Student: What is the target?

Tutor: It is the UPF0102 protein SAMN05444380_105139 from Bacteroidia, or possibly one domain of it. The site combines strand, helix and loop residues, with both hydrophobic and acidic side chains.

Student: The target sequence is MAKHIDLGKKGEDKAAAYLLEKGYIIVARNYRYLHHEIDIIAWDHDELVIVEVRTRTSENHEHPRDTISTAKINSIIAATETYILEHELDCQTRFDVICWIPHENDDDWQMEHIVDAFRPTP

The starting binder, a nanobody, is QVQLVESGGGLVQAGGSLRLSCAASGRTSPINTMAWFRQAPGKEREFVAAVIRKGRTKYADSVKGRFTISRDNAKNTVFLQMNSLKPEDTAVYYCAAGFGGLRFLGEEDFEYWGQGTQVTVSS

How should I read the results?

Tutor: All structures and outcomes are computed, with no experimental backing. Numbering is sequential along each chain, not an antibody scheme, and every mutation is in the binder.

Student: K54 in CDR2 rests against target D90. What does K54R do to binding?

Tutor: Predicted binding is about unchanged. Arginine hydrogen-bonds to the backbone of target L89 instead, apparently an even trade. We keep the starting design.

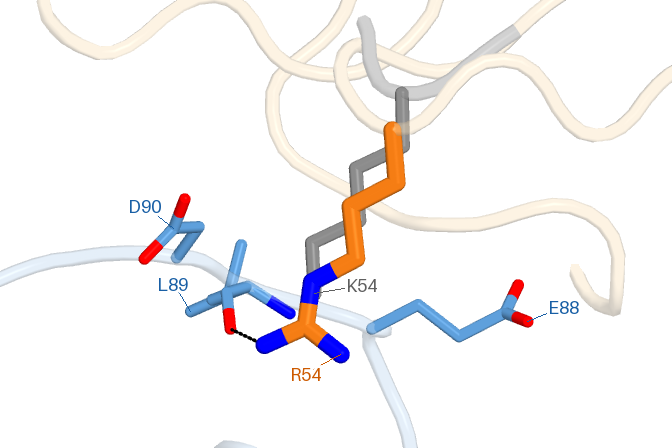
K54R near target E88, L89 and D90, with the old side chain gray, the new one orange and target residues blue. Throughout, dashed lines are the polar contacts of just the one model drawn; only those that persist from model to model count as bonds in the text.

Student: F99 in CDR3 lies against target I25 and V27. Assume F99R is introduced. Is binding predicted to drop?

Tutor: Yes, sharply, and no reliable binding arrangement emerges. A charged side chain probably suits this hydrophobic patch poorly.

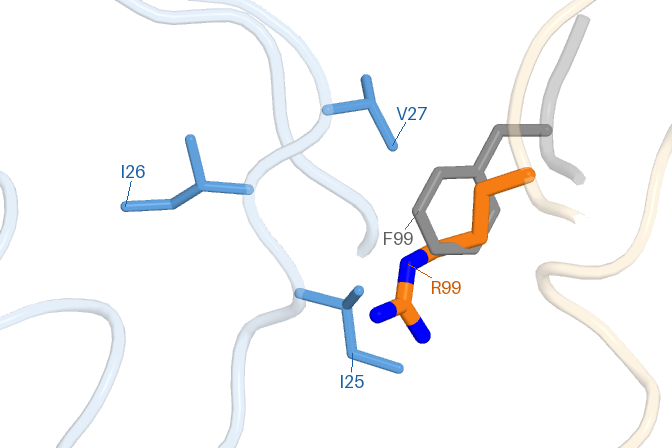
F99R beside target I25, I26 and V27.

Student: P30 in CDR1 touches target W43. Does P30M cost us anything?

Tutor: Yes, a great deal of predicted binding, and the binder's placement becomes uncertain. Flexible methionine may not replace proline's compact ring against tryptophan.

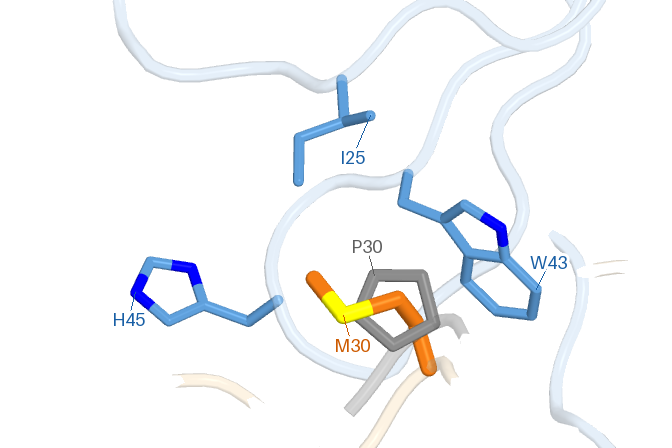
P30M near target I25, W43 and H45.

Student: S29 in CDR1 contacts target D46, F99 covers target I25 and V27, and G100 in CDR3 grazes target H87. What follows from S29H, F99N and G100T together?

Tutor: Predicted binding becomes much weaker, with no dependable pose. Losing the aromatic ring is a plausible cause, but this candidate cannot separate the mutations.

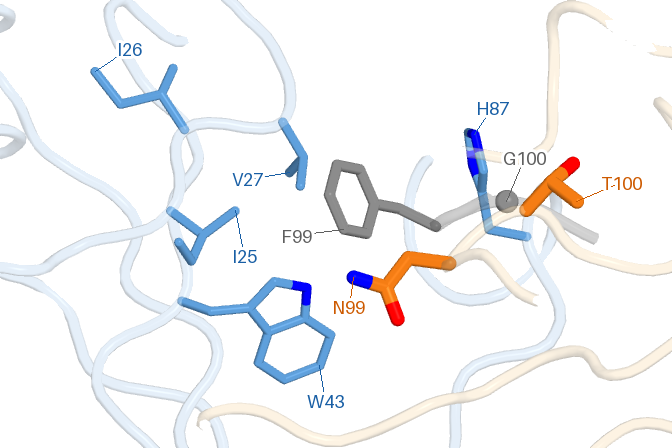
F99N and G100T with target I25, I26, V27, W43 and H87.

Student: R27 in CDR1 hydrogen-bonds to the backbone of target G23 and leans on target I25. Is binding predicted to drop with R27Q?

Tutor: No, it stays about level. Glutamine only brushes those residues, suggesting that arginine's contacts contribute little. The starting design stands.

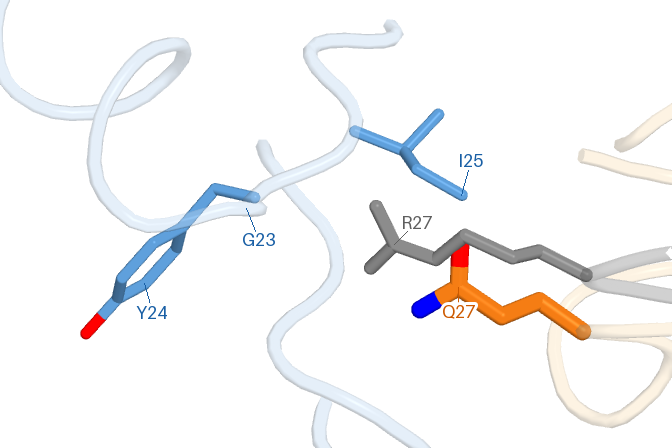
R27Q beside target G23, Y24 and I25.

Student: G100 hardly reaches target H87. Is there a cost to G100T alone?

Tutor: No, predicted binding holds. Threonine sits against that histidine, so there seems to be room, but without a clear gain we keep glycine.

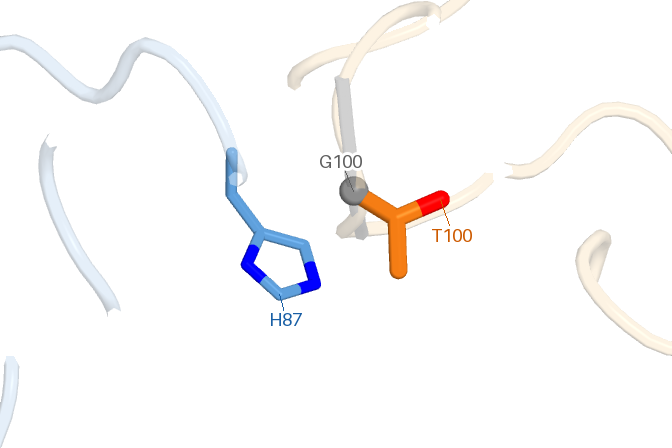
G100T next to target H87.

Student: I52 in CDR2 lies against target E88. What consequence does I52T have?

Tutor: Predicted binding becomes far weaker, and the complex is poorly defined. Smaller, polar threonine may cover the glutamate's carbon stem less well, or support its own loop less well.

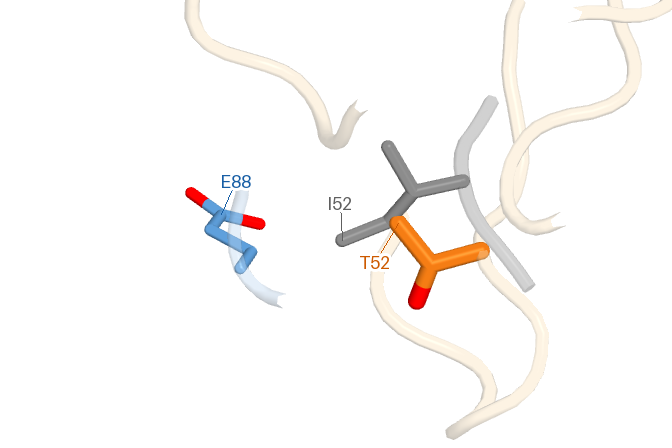
I52T next to target E88.

Student: R27 touches target G23 and I25, K54 touches target D90, and R56 in CDR2 forms a salt bridge with target E88. With R27K, K54G and R56H, is binding predicted to drop?

Tutor: Yes, steeply, with no trustworthy placement. Stripping positive charge from CDR2 beside an acidic surface could matter, as could glycine's flexibility, but no mutation is isolated.

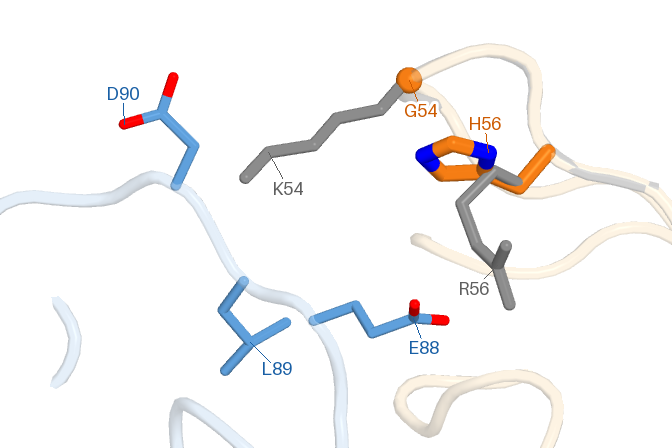
K54G and R56H, laid onto the earlier design's pose, near target E88, L89 and D90.

Student: Back to P30, against target W43. Does P30N cost us binding?

Tutor: Yes, the predicted loss is large, and the binder finds no convincing position. Like methionine, asparagine lacks the ring that may both shape CDR1 and fit the tryptophan.

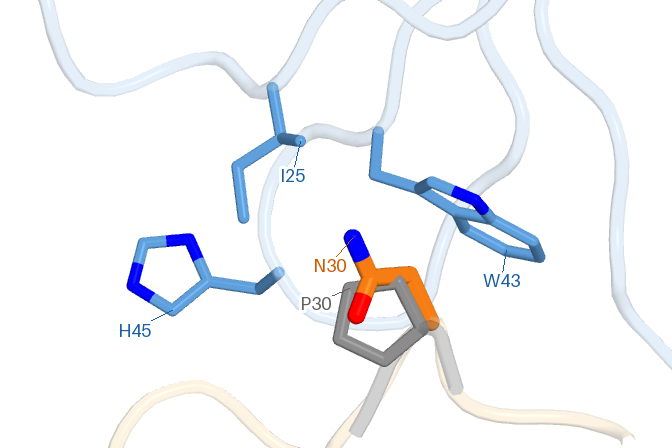
P30N near target I25, W43 and H45.

Student: G100 still just skims target H87. What does G100S do?

Tutor: Predicted binding becomes stronger. Serine rests against that histidine and hydrogen-bonds to it. Threonine makes no such bond, perhaps because its methyl group restricts how the hydroxyl points. This candidate becomes the best design so far.

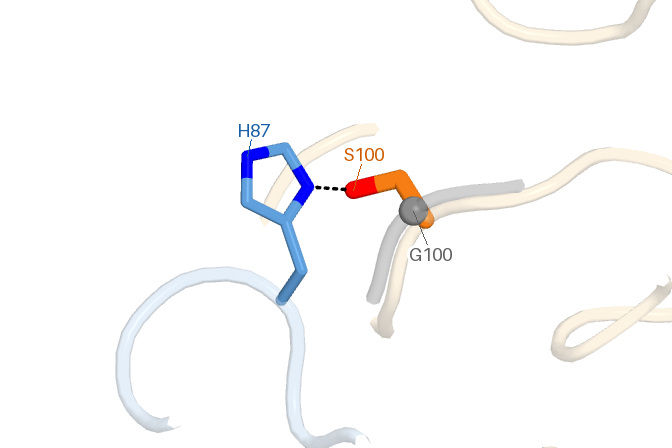
G100S next to target H87.

Student: F99 covers target I25 and V27, S100 bonds to target H87, and the backbone of L102 in CDR3 hydrogen-bonds to target E88. Is binding predicted to drop with F99M, S100T and L102V?

Tutor: Yes, heavily, and no credible pose remains. Losing the ring or serine's bond could contribute, as could valine's branching near the backbone, but their shares are unknown.

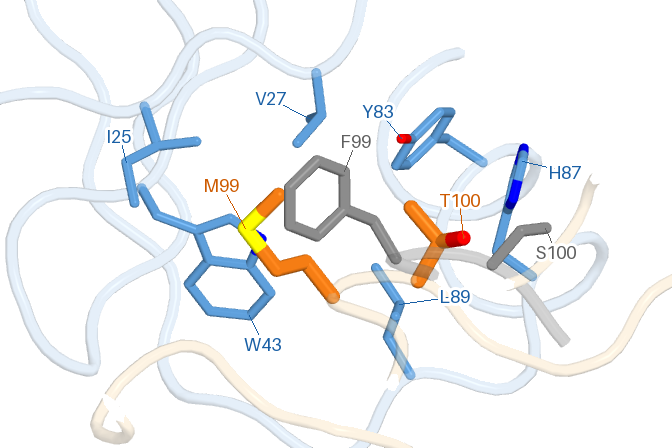
F99M and S100T with target I25, V27, W43, Y83, H87 and L89.

Student: P30 now touches target I25 as well as W43. Do we lose anything with P30I?

Tutor: Yes, predicted binding falls a long way, leaving the placement unresolved. With methionine, asparagine and isoleucine all faring badly, proline's shape and backbone constraint likely matter more than hydrophobicity alone.

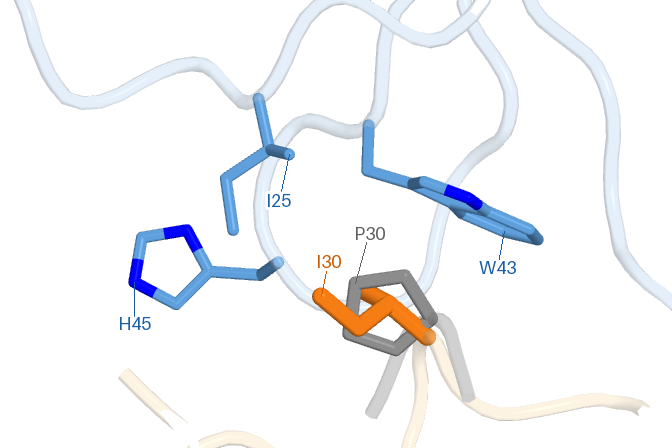
P30I near target I25, W43 and H45.

Student: F104 in CDR3 lies against E86 and H87 on the target's helix. What is the effect of F104T?

Tutor: Predicted binding becomes weaker. Threonine makes no lasting target contact. S100 also stops packing against target H87, and the backbone hydrogen bonds from G101 to target H87 and from L102 to target E88 disappear. The phenyl ring probably braces the loop.

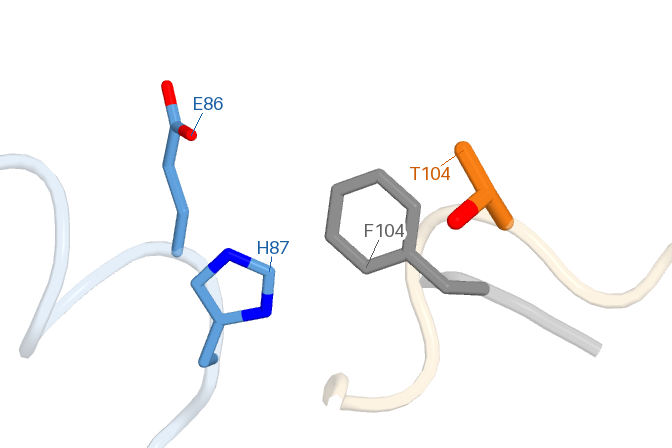
F104T beside target E86 and H87.

Student: Take F99 again, on target I25 and V27. Is binding predicted to drop with F99Y?

Tutor: No, it is predicted to rise. Tyrosine touches the same residues, presumably because it keeps the ring, though the contacts do not explain the gain. The best design so far now carries G100S and F99Y.

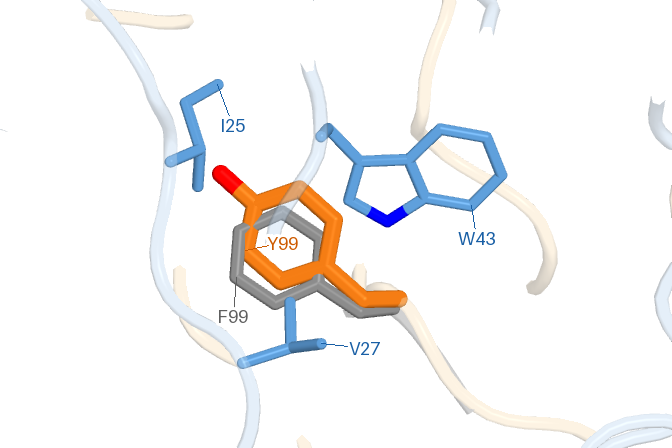
F99Y with target I25, V27 and W43.

Student: K54 still contacts target D90. Does K54R cost anything in this background?

Tutor: No, predicted binding holds. Arginine also rests on D90, so either long, positive side chain seems acceptable. Lysine stays.

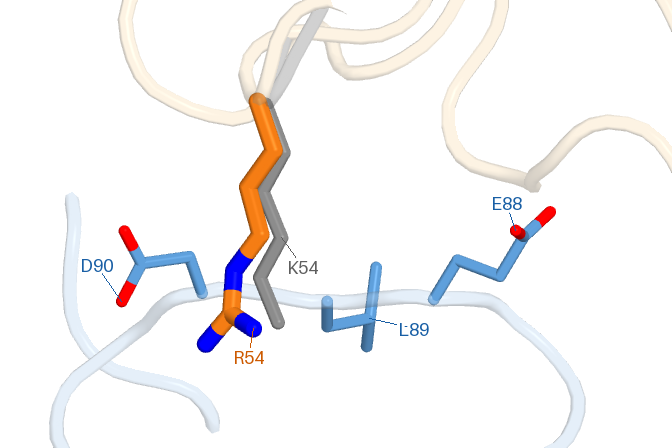
K54R near target E88, L89 and D90.

Student: N32 in CDR1 hydrogen-bonds to the backbone of target H87 and E88 and touches target L89. What does N32A do?

Tutor: Predicted binding becomes much weaker, without a well-defined complex. Alanine's side chain cannot make those bonds, which probably anchor the binder at the end of the target's helix.

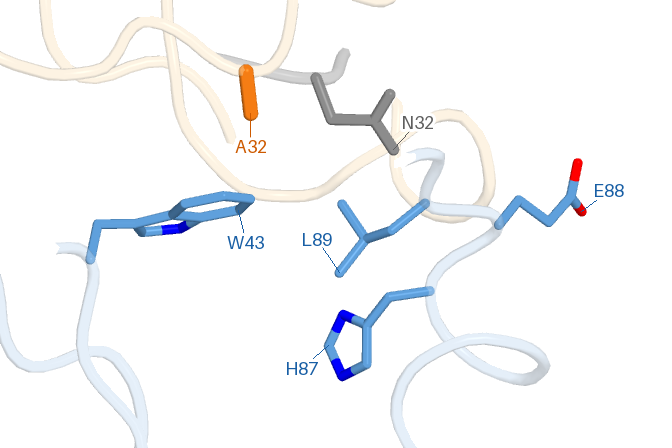
N32A with target W43, H87, E88 and L89.

Student: Y99 sits on target I25 and V27. Assume Y99H is introduced. Is binding predicted to drop?

Tutor: Yes, greatly, and the pose becomes unreliable. Histidine is aromatic, but likely too small and polar to cover this patch as phenylalanine and tyrosine do.

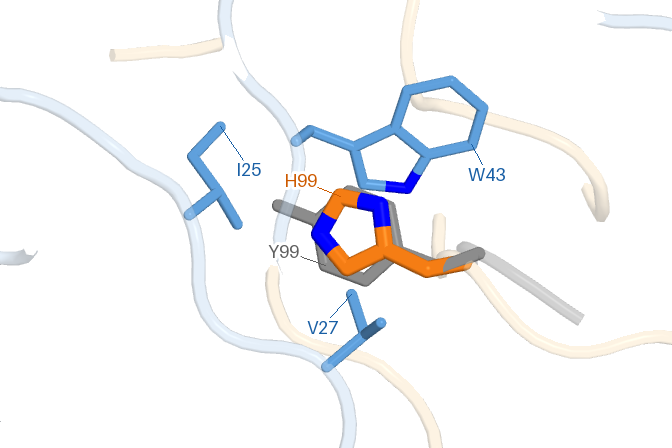
Y99H with target I25, V27 and W43.

Student: R27 contacts target G23 and I25, K54 meets target D90, and R56 has its salt bridge to target E88. Do R27Y, K54R and R56S together cost us binding?

Tutor: No, they gain predicted binding, giving a new best design so far. Neither Y27 nor S56 keeps a steady target contact, while R54 lies against target E88 and hydrogen-bonds to the backbone of target L89. Elsewhere, S29 and Y99 gain contact with target W43, and P30 with target D46. The binder may settle slightly differently. K54R alone makes little difference, and we cannot credit any one mutation.

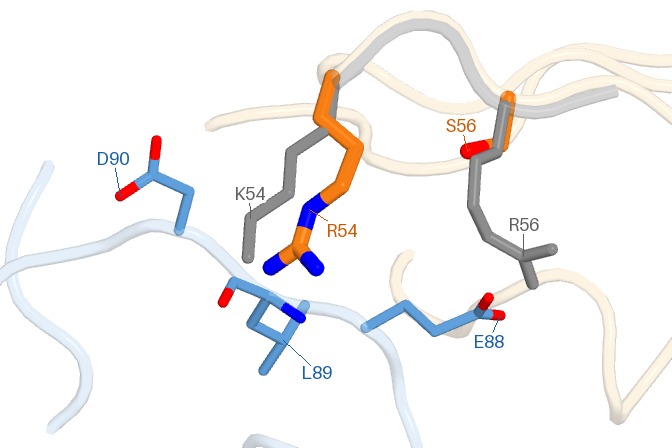
K54R and R56S near target E88, L89 and D90.

Student: Which design is best overall?

Tutor: That one, carrying R27Y, K54R, R56S, F99Y and G100S. Its interface is confidently modelled, and its predicted binding is far better than the start's.

Its sequence is QVQLVESGGGLVQAGGSLRLSCAASGYTSPINTMAWFRQAPGKEREFVAAVIRRGSTKYADSVKGRFTISRDNAKNTVFLQMNSLKPEDTAVYYCAAGYSGLRFLGEEDFEYWGQGTQVTVSS

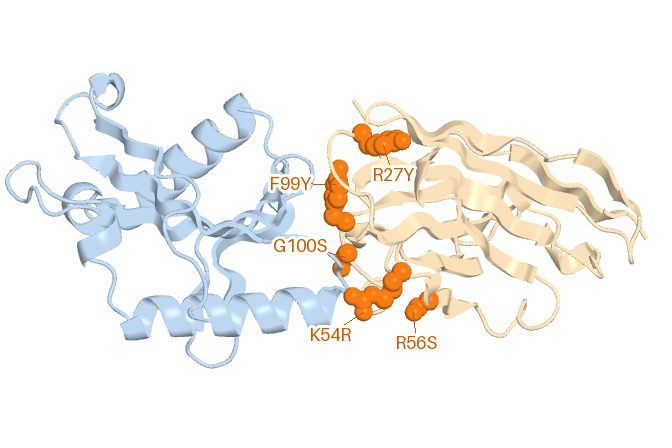
The final complex, with the target pale blue, the binder pale orange and side chains that differ from the start as orange spheres.

Student: So what does this target want from a binder?

Tutor: The predictions favor a large aromatic ring at binder position 99, preferably tyrosine, over target I25, V27 and W43, with proline at binder position 30 against that tryptophan.

Around target E86 to L89, they favor hydrogen bonds from N32, S100 and the CDR3 backbone, supported by hydrophobic I52 and F104. Binder position 54 accepts lysine or arginine, while the original contacts of R27 and the R56 salt bridge appear dispensable in the designs that tolerate their loss.

They argue against replacing P30, removing N32's amide, putting charged or smaller polar side chains at binder position 99, or shrinking I52 or F104 to threonine.